# Antibody variants against a putative Lactobacillus transcriptional regulator

The target is a putative transcriptional regulator from Lactobacillus.

Target sequence: MKNRIKELRLKNHLTLRRLGKELDMYDSRISQYETGKRQPNIETWQKLADYFNVSVPYLQGFININIPNNFKFNSKKDAIDCIEKIMKALDISKEDLEKSIKDEKQD

Starting antibody Fv, numbered sequentially along each chain: VH: QVQLVQSGAEVKKPGASVKVSCKAFGYTSTSHYIHWVRQAPGQGLEWVGWIYPDDGDTNYAQKFQGRVTMTRDTSISTAYMELSRLRSDDTAVYYCARLLVKLYALDIWGQGTMVTVSS VL: DIQMTQSPSSVSASVGDRVTIACRASESIDDNLNWYQQRPGKAPQLLIYAASNLHSGVPSRFSGSGSGTDFTLTINSLQPEDFATYYCQQDYEWPLTFGGGTKLEIK

Backbone model:
């Protein structure tokens, strides 16, 4: 699975050396993480995710949408508005969602 | 306070090995590289290599490849450098130093360990 | 490997003098140059990092300048405690390399 470290670094206009300074690691180690030659430990994944302000699963490339793990909204209305925007962006209808819920309950 | 404390002086015969320790105090030792630098009597500074205590990864100067081994024990915040097949020109003070990567500089140095190789 | 050349190899100066020490890299290292002071019988101590940044606790009479291949360390108003050997060091690539040192002797 290709991670998003390089993508996010370049999006932020950072050299390997500059990102390494921010994270207290050599640029060669950042390069190894980007290519998958070396796997970050849990602590390192969290440092990278915090720096880029993304979730760890998004950074790891497991999901295509940056959704923080502990969603908190000021109101139910704000949460529903966010859900509707996600559904629109992914072309998910209310019927698609209802079918998915029924299938899970049959299991 | 932040400091690195090294093991005491060693006298060795040619062909032997030496293992120098470097204990970290006052900071999280797994978060920073430890570099080893030596200085022969009356001479300048020579880089030996580094260890990253978090995962034990190492990088050695080519001159020492095959003779140096760097290890660590994270439970006691200690890094080690072992140099084998000693010869008289390995006589030097061996320093450990912390690399603070935000500076790309060796900001804290141990007091040094004199290793004397003589027959 | 990047060769670091320091000059002069030694200098004698009086208290109050201004001393300049030169360091030249065999290829461009941008600003990736550090200066260390080593007093007799002691470990080196960081003075300046990234060519010109004064490390915490270092007196303001010390300054560094340069980029690319040519760098200088300047000591304004030399003090007796400045009797030491000074080393430049590049951290642009491994192996890390040091200049040959400049021994500063007080007249």
């Amino acid at each position: 699975m290709k991670n998003r470290i390089k993508e996010l670094r370049l999006k932020n206009h950072l050299t390997l050396r500059r990102l390494g300074k921010e994270l207290d690691m050599y640029d060669s180690r950042i390069s190894q993480y980007e290519t998958g030659k070396r796997q970050p430990n849990i602590e390192t994944w969290q440092k990278l995710a915090d720096y880029f302000n993304v979730s760890v699963p998004y950074l790891q490339g497991f999901i295509n949408i940056n959704i923080p793990n502990n969603f908190k909204f000021n109101s139910k209305k704000d949460a529903i508005d966010c859900i509707e925007k996600i559904m629109k962006a992914l072309d998910i209808s209310k019927e698609d969602l209802e079918k998915s819920i029924k299938d899970e309950k049959q299991d | 306070q932040v400091q690195l404390v090294q093991s005491g002086a060693e006298v060795k015969k040619p062909g032997a090995s030496v293992k120098v320790s470097c204990k970290a105090f006052g900071y999280t030792s797994t978060s920073h590289y430890i570099h080893w630098v030596r200085q022969a009597p009356g001479q300048g500074l020579e880089w030996v290599g580094w260890i990253y205590p978090d995962d034990g990864d190492t990088n050695y100067a080519q001159k020492f490849q095959g003779r140096v081994t760097m290890t660590r024990d994270t439970s006691i915040s200690t890094a080690y450098m072992e140099l084998s097949r000693l010869r008289s020109d390995d006589t030097a003070v061996y320093y450990c130093a912390r690399l603070l990567v935000k500076l790309y500089a060796l900001d804290i140095w141990g007091q040094g360990t004199m290793v004397t190789v003589s027959s | 490997d990047i060769q670091m050349t320091q000059s002069p190899s030694s200098v004698s100066a009086s208290v109050g003098d201004r001393v300049t020490i030169a360091c030249r890299a065999s290829e461009s290292i941008d600003d990736n140059l550090n200066w260390y002071q080593q007093r007799p019988g002691k470990a080196p101590q960081l003075l300046i990092y990234a060519a010109s940044n004064l490390h915490s606790g270092v007196p303001s009479r010390f300054s560094g300048s340069g980029s690319g291949t040519d760098f200088t360390l300047t000591i304004n108003s030399l003090q007796p405690e400045d009797f030491a050997t000074y080393y430049c060091q590049q951290d642009y690539e491994w192996p890390l390399t040091f200049g040959g040192g400049t021994k500063l002797e007080i007249k």

Every structure and every effect on binding described here is computed, not measured in an experiment.

## Aromatic contacts with target R29 and Y26

Heavy Y52K yields a binder predicted to grip the target less firmly than the starting design, which serves as the initial reference. In CDR-H2, heavy Y52 lies against target R29. The lysine variant cannot be placed reliably on the target, so its contacts are unknown. A likely cause is that a flat packing surface gives way to a positive charge beside an arginine.

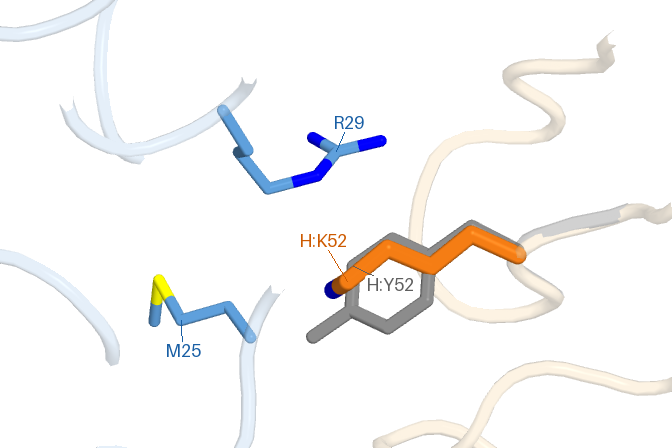
Heavy Y52K is overlaid on the reference pose near target M25 and R29, with the old side chain in gray, the new one in orange and target residues in blue. Each close-up shows one of several predicted models, with close polar atoms joined by dashes; the discussion ignores those that don't recur across predictions.

The light W94L variant reduces predicted binding relative to the reference. This CDR-L3 tryptophan rests against target Y26 and S28, and with leucine the complex has no dependable structure. Leucine is also hydrophobic, but its short, branched side chain may not reach the same surface.

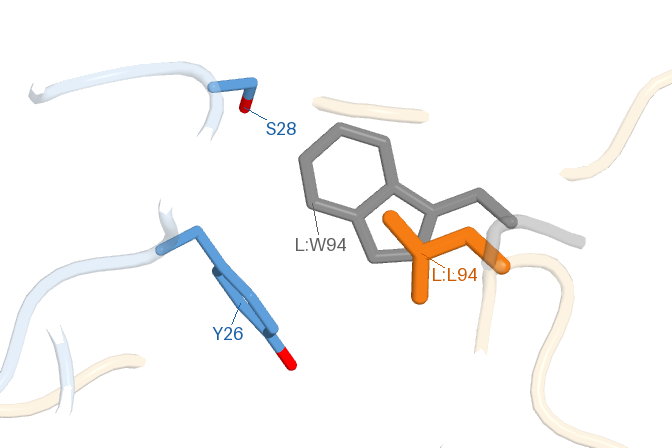
Light W94L is shown with target Y26 and S28.

Light W94E makes modelled binding weaker. The tryptophan's packing on target Y26 and S28 is again at stake, and the variant's position is uncertain. A carboxylate is costly to remove from water and probably makes a poor partner for the tyrosine ring. The reference keeps light W94.

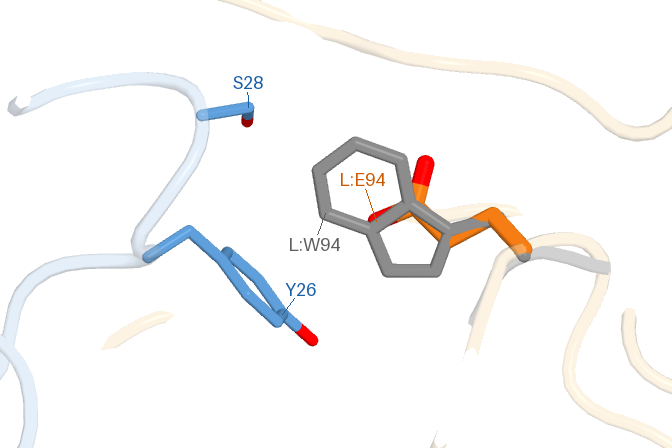
Light W94E is shown with target Y26 and S28.

## CDR-L3 beside target R17

Computed binding places light D91E about level with the reference. Light D91 forms a salt bridge and a backbone hydrogen bond with target R17, whereas the glutamate hydrogen-bonds to target Y26. The extra methylene appears to trade one polar partner for another of similar worth, and the mutation is not carried forward.

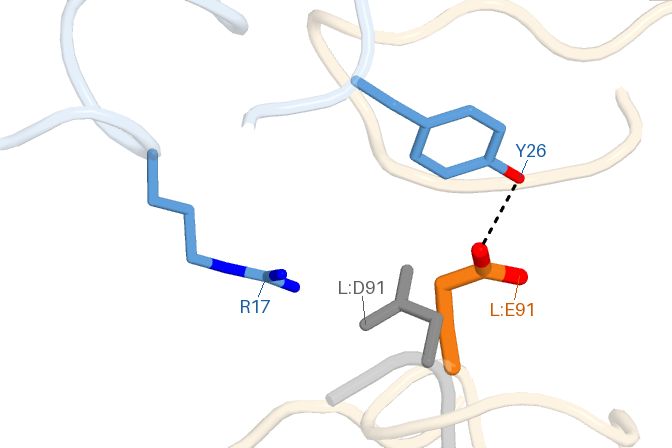
Light D91E is shown with target R17 and Y26.

For light D91Y + Y92F, the prediction is that binding is down. The first mutation removes the charge that pairs with target R17, and the second removes a hydroxyl from a residue with no persistent target contact. No reliable arrangement emerges for this variant. A bulky ring at light position 91 may crowd the site, but the two effects cannot be separated.

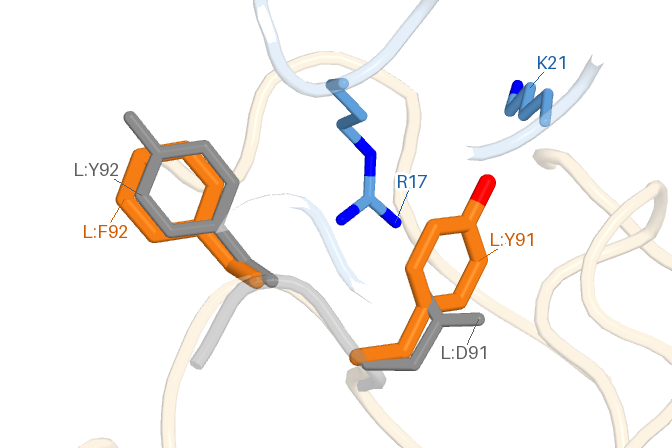
Light D91Y + Y92F is overlaid on the reference pose near target R17 and K21.

## The target's arginines and the packing around Y26

Heavy D57E yields a binder expected to hold the target more firmly, and it becomes the reference. Like the aspartate, this CDR-H2 glutamate forms salt bridges with target R29 and R38 and lies against R38. Its longer side chain may meet the arginines with less strain. Elsewhere, heavy K102 gains a backbone hydrogen bond to target D24, while heavy Y33 loses its hydrogen bond to target R29, so the benefit need not be purely local.

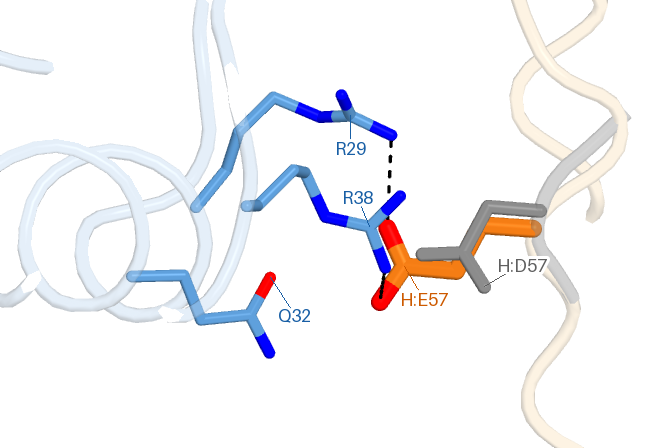
Heavy D57E is shown with target R29, Q32 and R38.

Adding heavy L99V improves predicted binding by a large margin. The CDR-H3 leucine sits against target Y26, whereas the smaller valine only grazes target D24 and Y26. Nearby heavy V101, however, now extends its packing to target Y26. One interpretation is that less bulk at heavy position 99 lets the tyrosine settle more closely against the rest of the loop. This variant, which retains heavy D57E, becomes the reference.

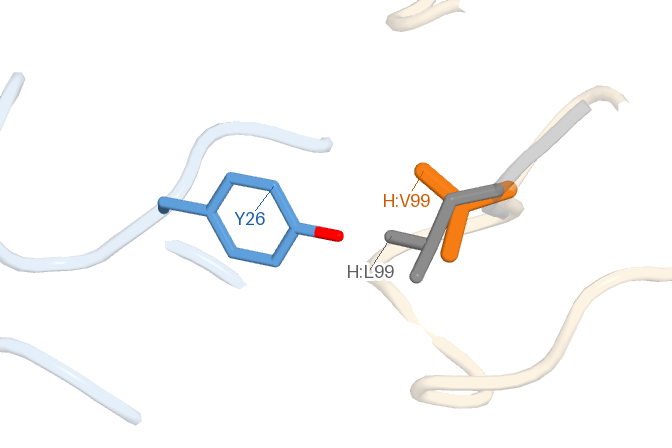
Heavy L99V is shown with target Y26.

Light N32Y + D91N makes computed binding stronger. In the reference, target R17 has a hydrogen bond with light N32 in CDR-L1 and a salt bridge with light D91. In the variant, light Y32 packs against that arginine, light Y92 gains a backbone hydrogen bond to it, and light N91 merely brushes target Y26.

Aromatic rings pair well with arginine, and the new contacts plausibly outweigh the lost salt bridge. Neither mutation is tested alone, so the credit belongs to the pair, and both join the reference.

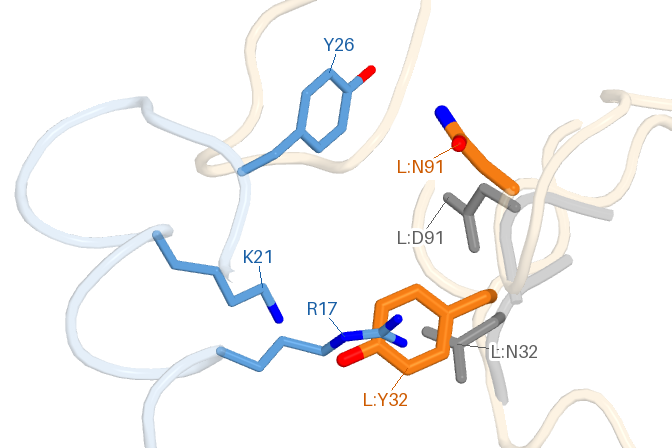
Light N32Y + D91N is shown with target R17, K21 and Y26.

## CDR-H1 and the target's D24–Y26 loop

The calculation puts heavy H35V far below the reference. Heavy H35 hydrogen-bonds to target Y26, a bond that a valine side chain cannot make, and the variant has no well-defined binding position. The result suggests that the largely nonpolar surroundings of this tyrosine also need a polar partner for it.

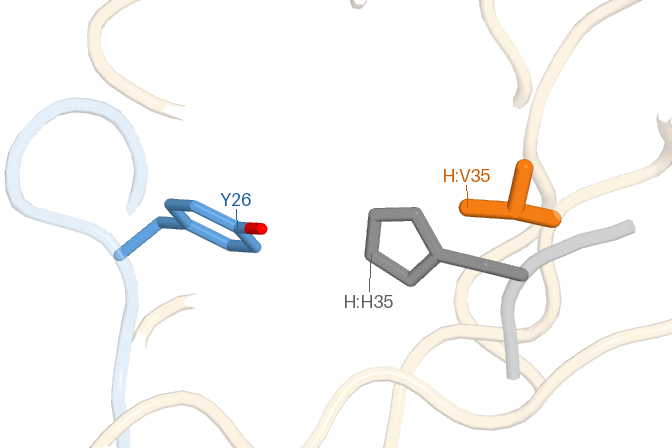
Heavy H35V is shown with target Y26.

For heavy Y33M, predicted binding is sharply down. Heavy Y33 does two jobs, packing against target M25 and Y26 and hydrogen-bonding to the backbone of Y26. The methionine complex is too uncertain to read for contacts, but the loss of both a rigid ring and its hydroxyl is a plausible explanation. The reference is unchanged.

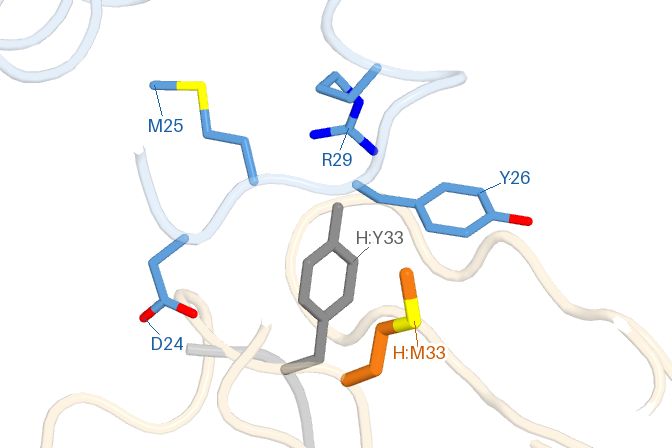
Heavy Y33M is shown with target D24, M25, Y26 and R29.

## Contacts spanning target R17 to Y26

Light Y32E + W94D yields a binder modelled to grip the target far less firmly than the reference. Light E32 keeps the packing against target R17 and adds a salt bridge. However, light D94 makes no lasting contact where the tryptophan met target Y26, and light Y92 loses its backbone hydrogen bond to target R17. The loss at light position 94 is consistent with light W94E, although either mutation could contribute. The added salt bridge is not enough to offset the other changes.

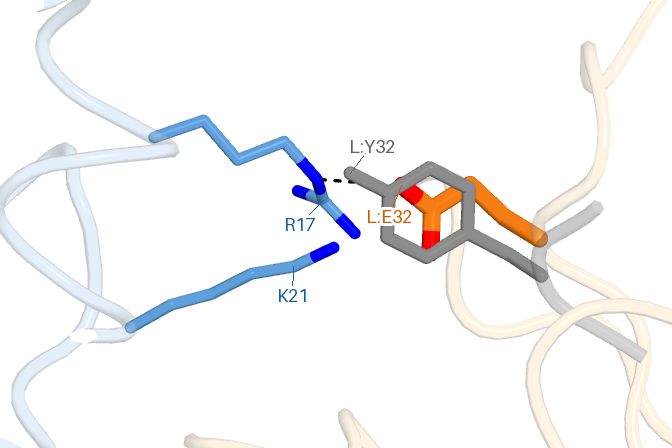
Light Y32E is shown with target R17 and K21.

The heavy H32Q + Y104F variant greatly reduces expected binding. In the reference, heavy H32 in CDR-H1 hydrogen-bonds to target D24, and heavy Y104 in CDR-H3 lies across target R17, K21 and Y26. Both mutations look mild, since glutamine can still hydrogen-bond and phenylalanine keeps the ring, yet the variant finds no convincing fit. The histidine's geometry or the tyrosine's hydroxyl may matter, but the contacts do not settle which.

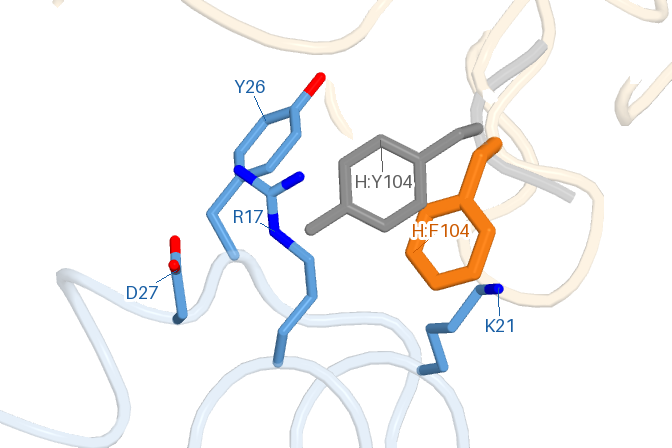
Heavy Y104F is overlaid on the reference pose near target R17, K21, Y26 and D27.

## CDR-H2 acids and CDR-L3 packing

Heavy D55P makes predicted binding much weaker. Heavy D55 forms salt bridges with target R29 and R38, alongside heavy E57, and no trustworthy complex is obtained with proline. Proline removes the charge and restricts the backbone, so lost pairing, a distorted CDR-H2 or both may be responsible.

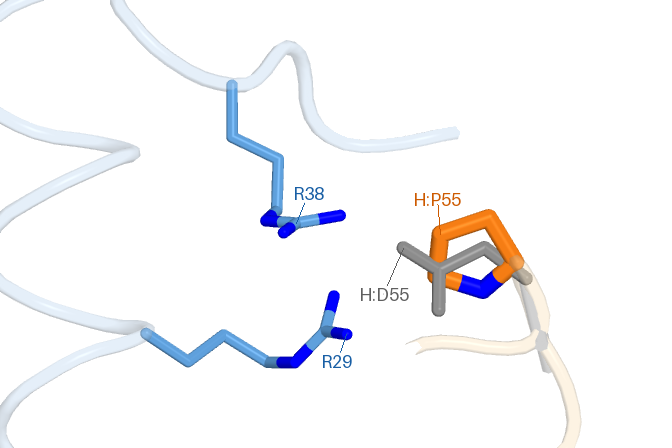
Heavy D55P is overlaid on the reference pose near target R29 and R38.

Modelling ranks light W94M roughly level with the reference. Methionine packs against target Y26 as tryptophan does. Heavy H35 and V99 also gain packing against that tyrosine, and light Y92 against target R17, without a clear net benefit. A long, flexible, nonpolar side chain can apparently fill a space that suits branched leucine and the acids less well, although leucine and glutamate are tested only in the starting design. Light W94 stays.

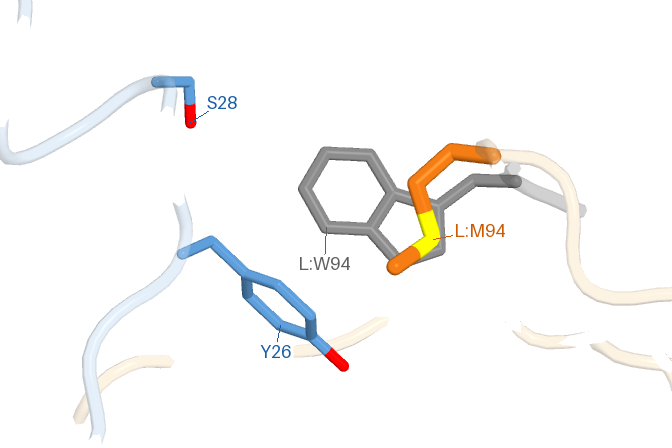
Light W94M is shown with target Y26 and S28.

For heavy D54L, computed binding is essentially flat. The aspartate hydrogen-bonds to target N41, while leucine makes only glancing contact with target R29, Y33, N41 and T44. Unlike heavy D55 and E57, this acid forms no salt bridge with the arginines, which may explain why it is replaceable. The mutation is not carried forward.

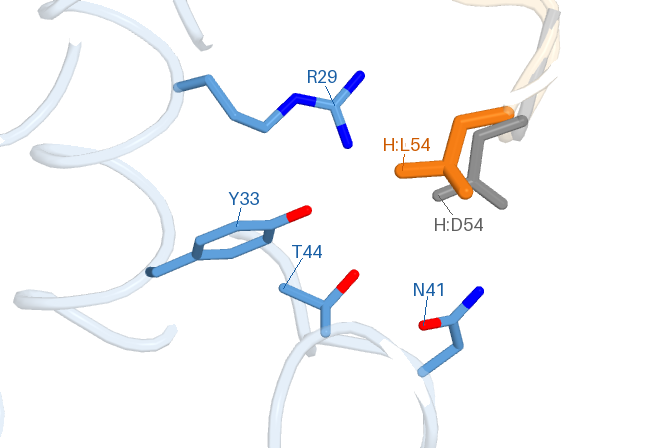
Heavy D54L is shown with target R29, Y33, N41 and T44.

## The assembled interface

The best design combines heavy D57E + L99V with light N32Y + D91N. It is predicted to bind far better than the starting design, and its interface is modelled with confidence.

Final sequence: VH: QVQLVQSGAEVKKPGASVKVSCKAFGYTSTSHYIHWVRQAPGQGLEWVGWIYPDDGETNYAQKFQGRVTMTRDTSISTAYMELSRLRSDDTAVYYCARVLVKLYALDIWGQGTMVTVSS VL: DIQMTQSPSSVSASVGDRVTIACRASESIDDYLNWYQQRPGKAPQLLIYAASNLHSGVPSRFSGSGSGTDFTLTINSLQPEDFATYYCQQNYEWPLTFGGGTKLEIK

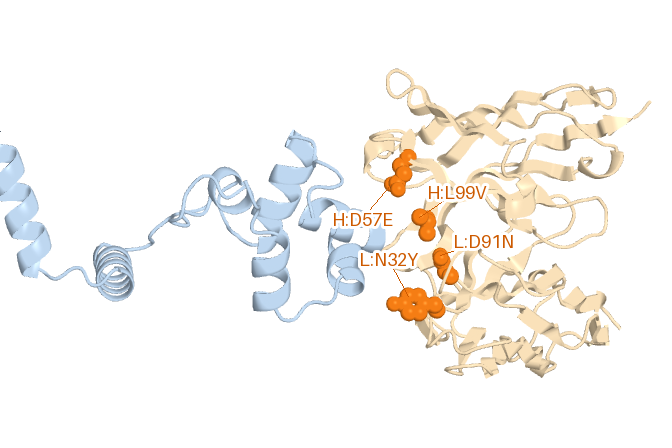
The whole final complex is shown with the target in pale blue, the binder in pale orange and the side chains that differ from the start as orange spheres.

The predictions favor a binder that surrounds target Y26 without crowding it. Heavy Y33, W50, V101 and Y104 supply packing, heavy H35 supplies a hydrogen bond, and heavy position 99 does better with valine than with leucine. Light position 94 suits a nonpolar side chain with reach, either tryptophan or methionine. Neighboring target D24 is held by heavy H32 and by backbone hydrogen bonds from heavy V101 and K102.

The target's arginines call for different treatments. At target R29 and R38, the predictions favor aspartate at heavy position 55, glutamate at heavy position 57 and the ring of heavy Y52, while heavy position 54 tolerates leucine. At target R17, they favor aromatic packing from light Y32, paired with neutral light N91, over the original salt-bridged arrangement.

The changes to avoid, by the same predictions, are lysine at heavy position 52, proline at heavy 55, methionine at heavy 33, valine at heavy 35, and leucine or an acid at light 94. Light D91Y + Y92F, light Y32E + W94D and heavy H32Q + Y104F are disfavored as pairs, with each mutation's share unresolved.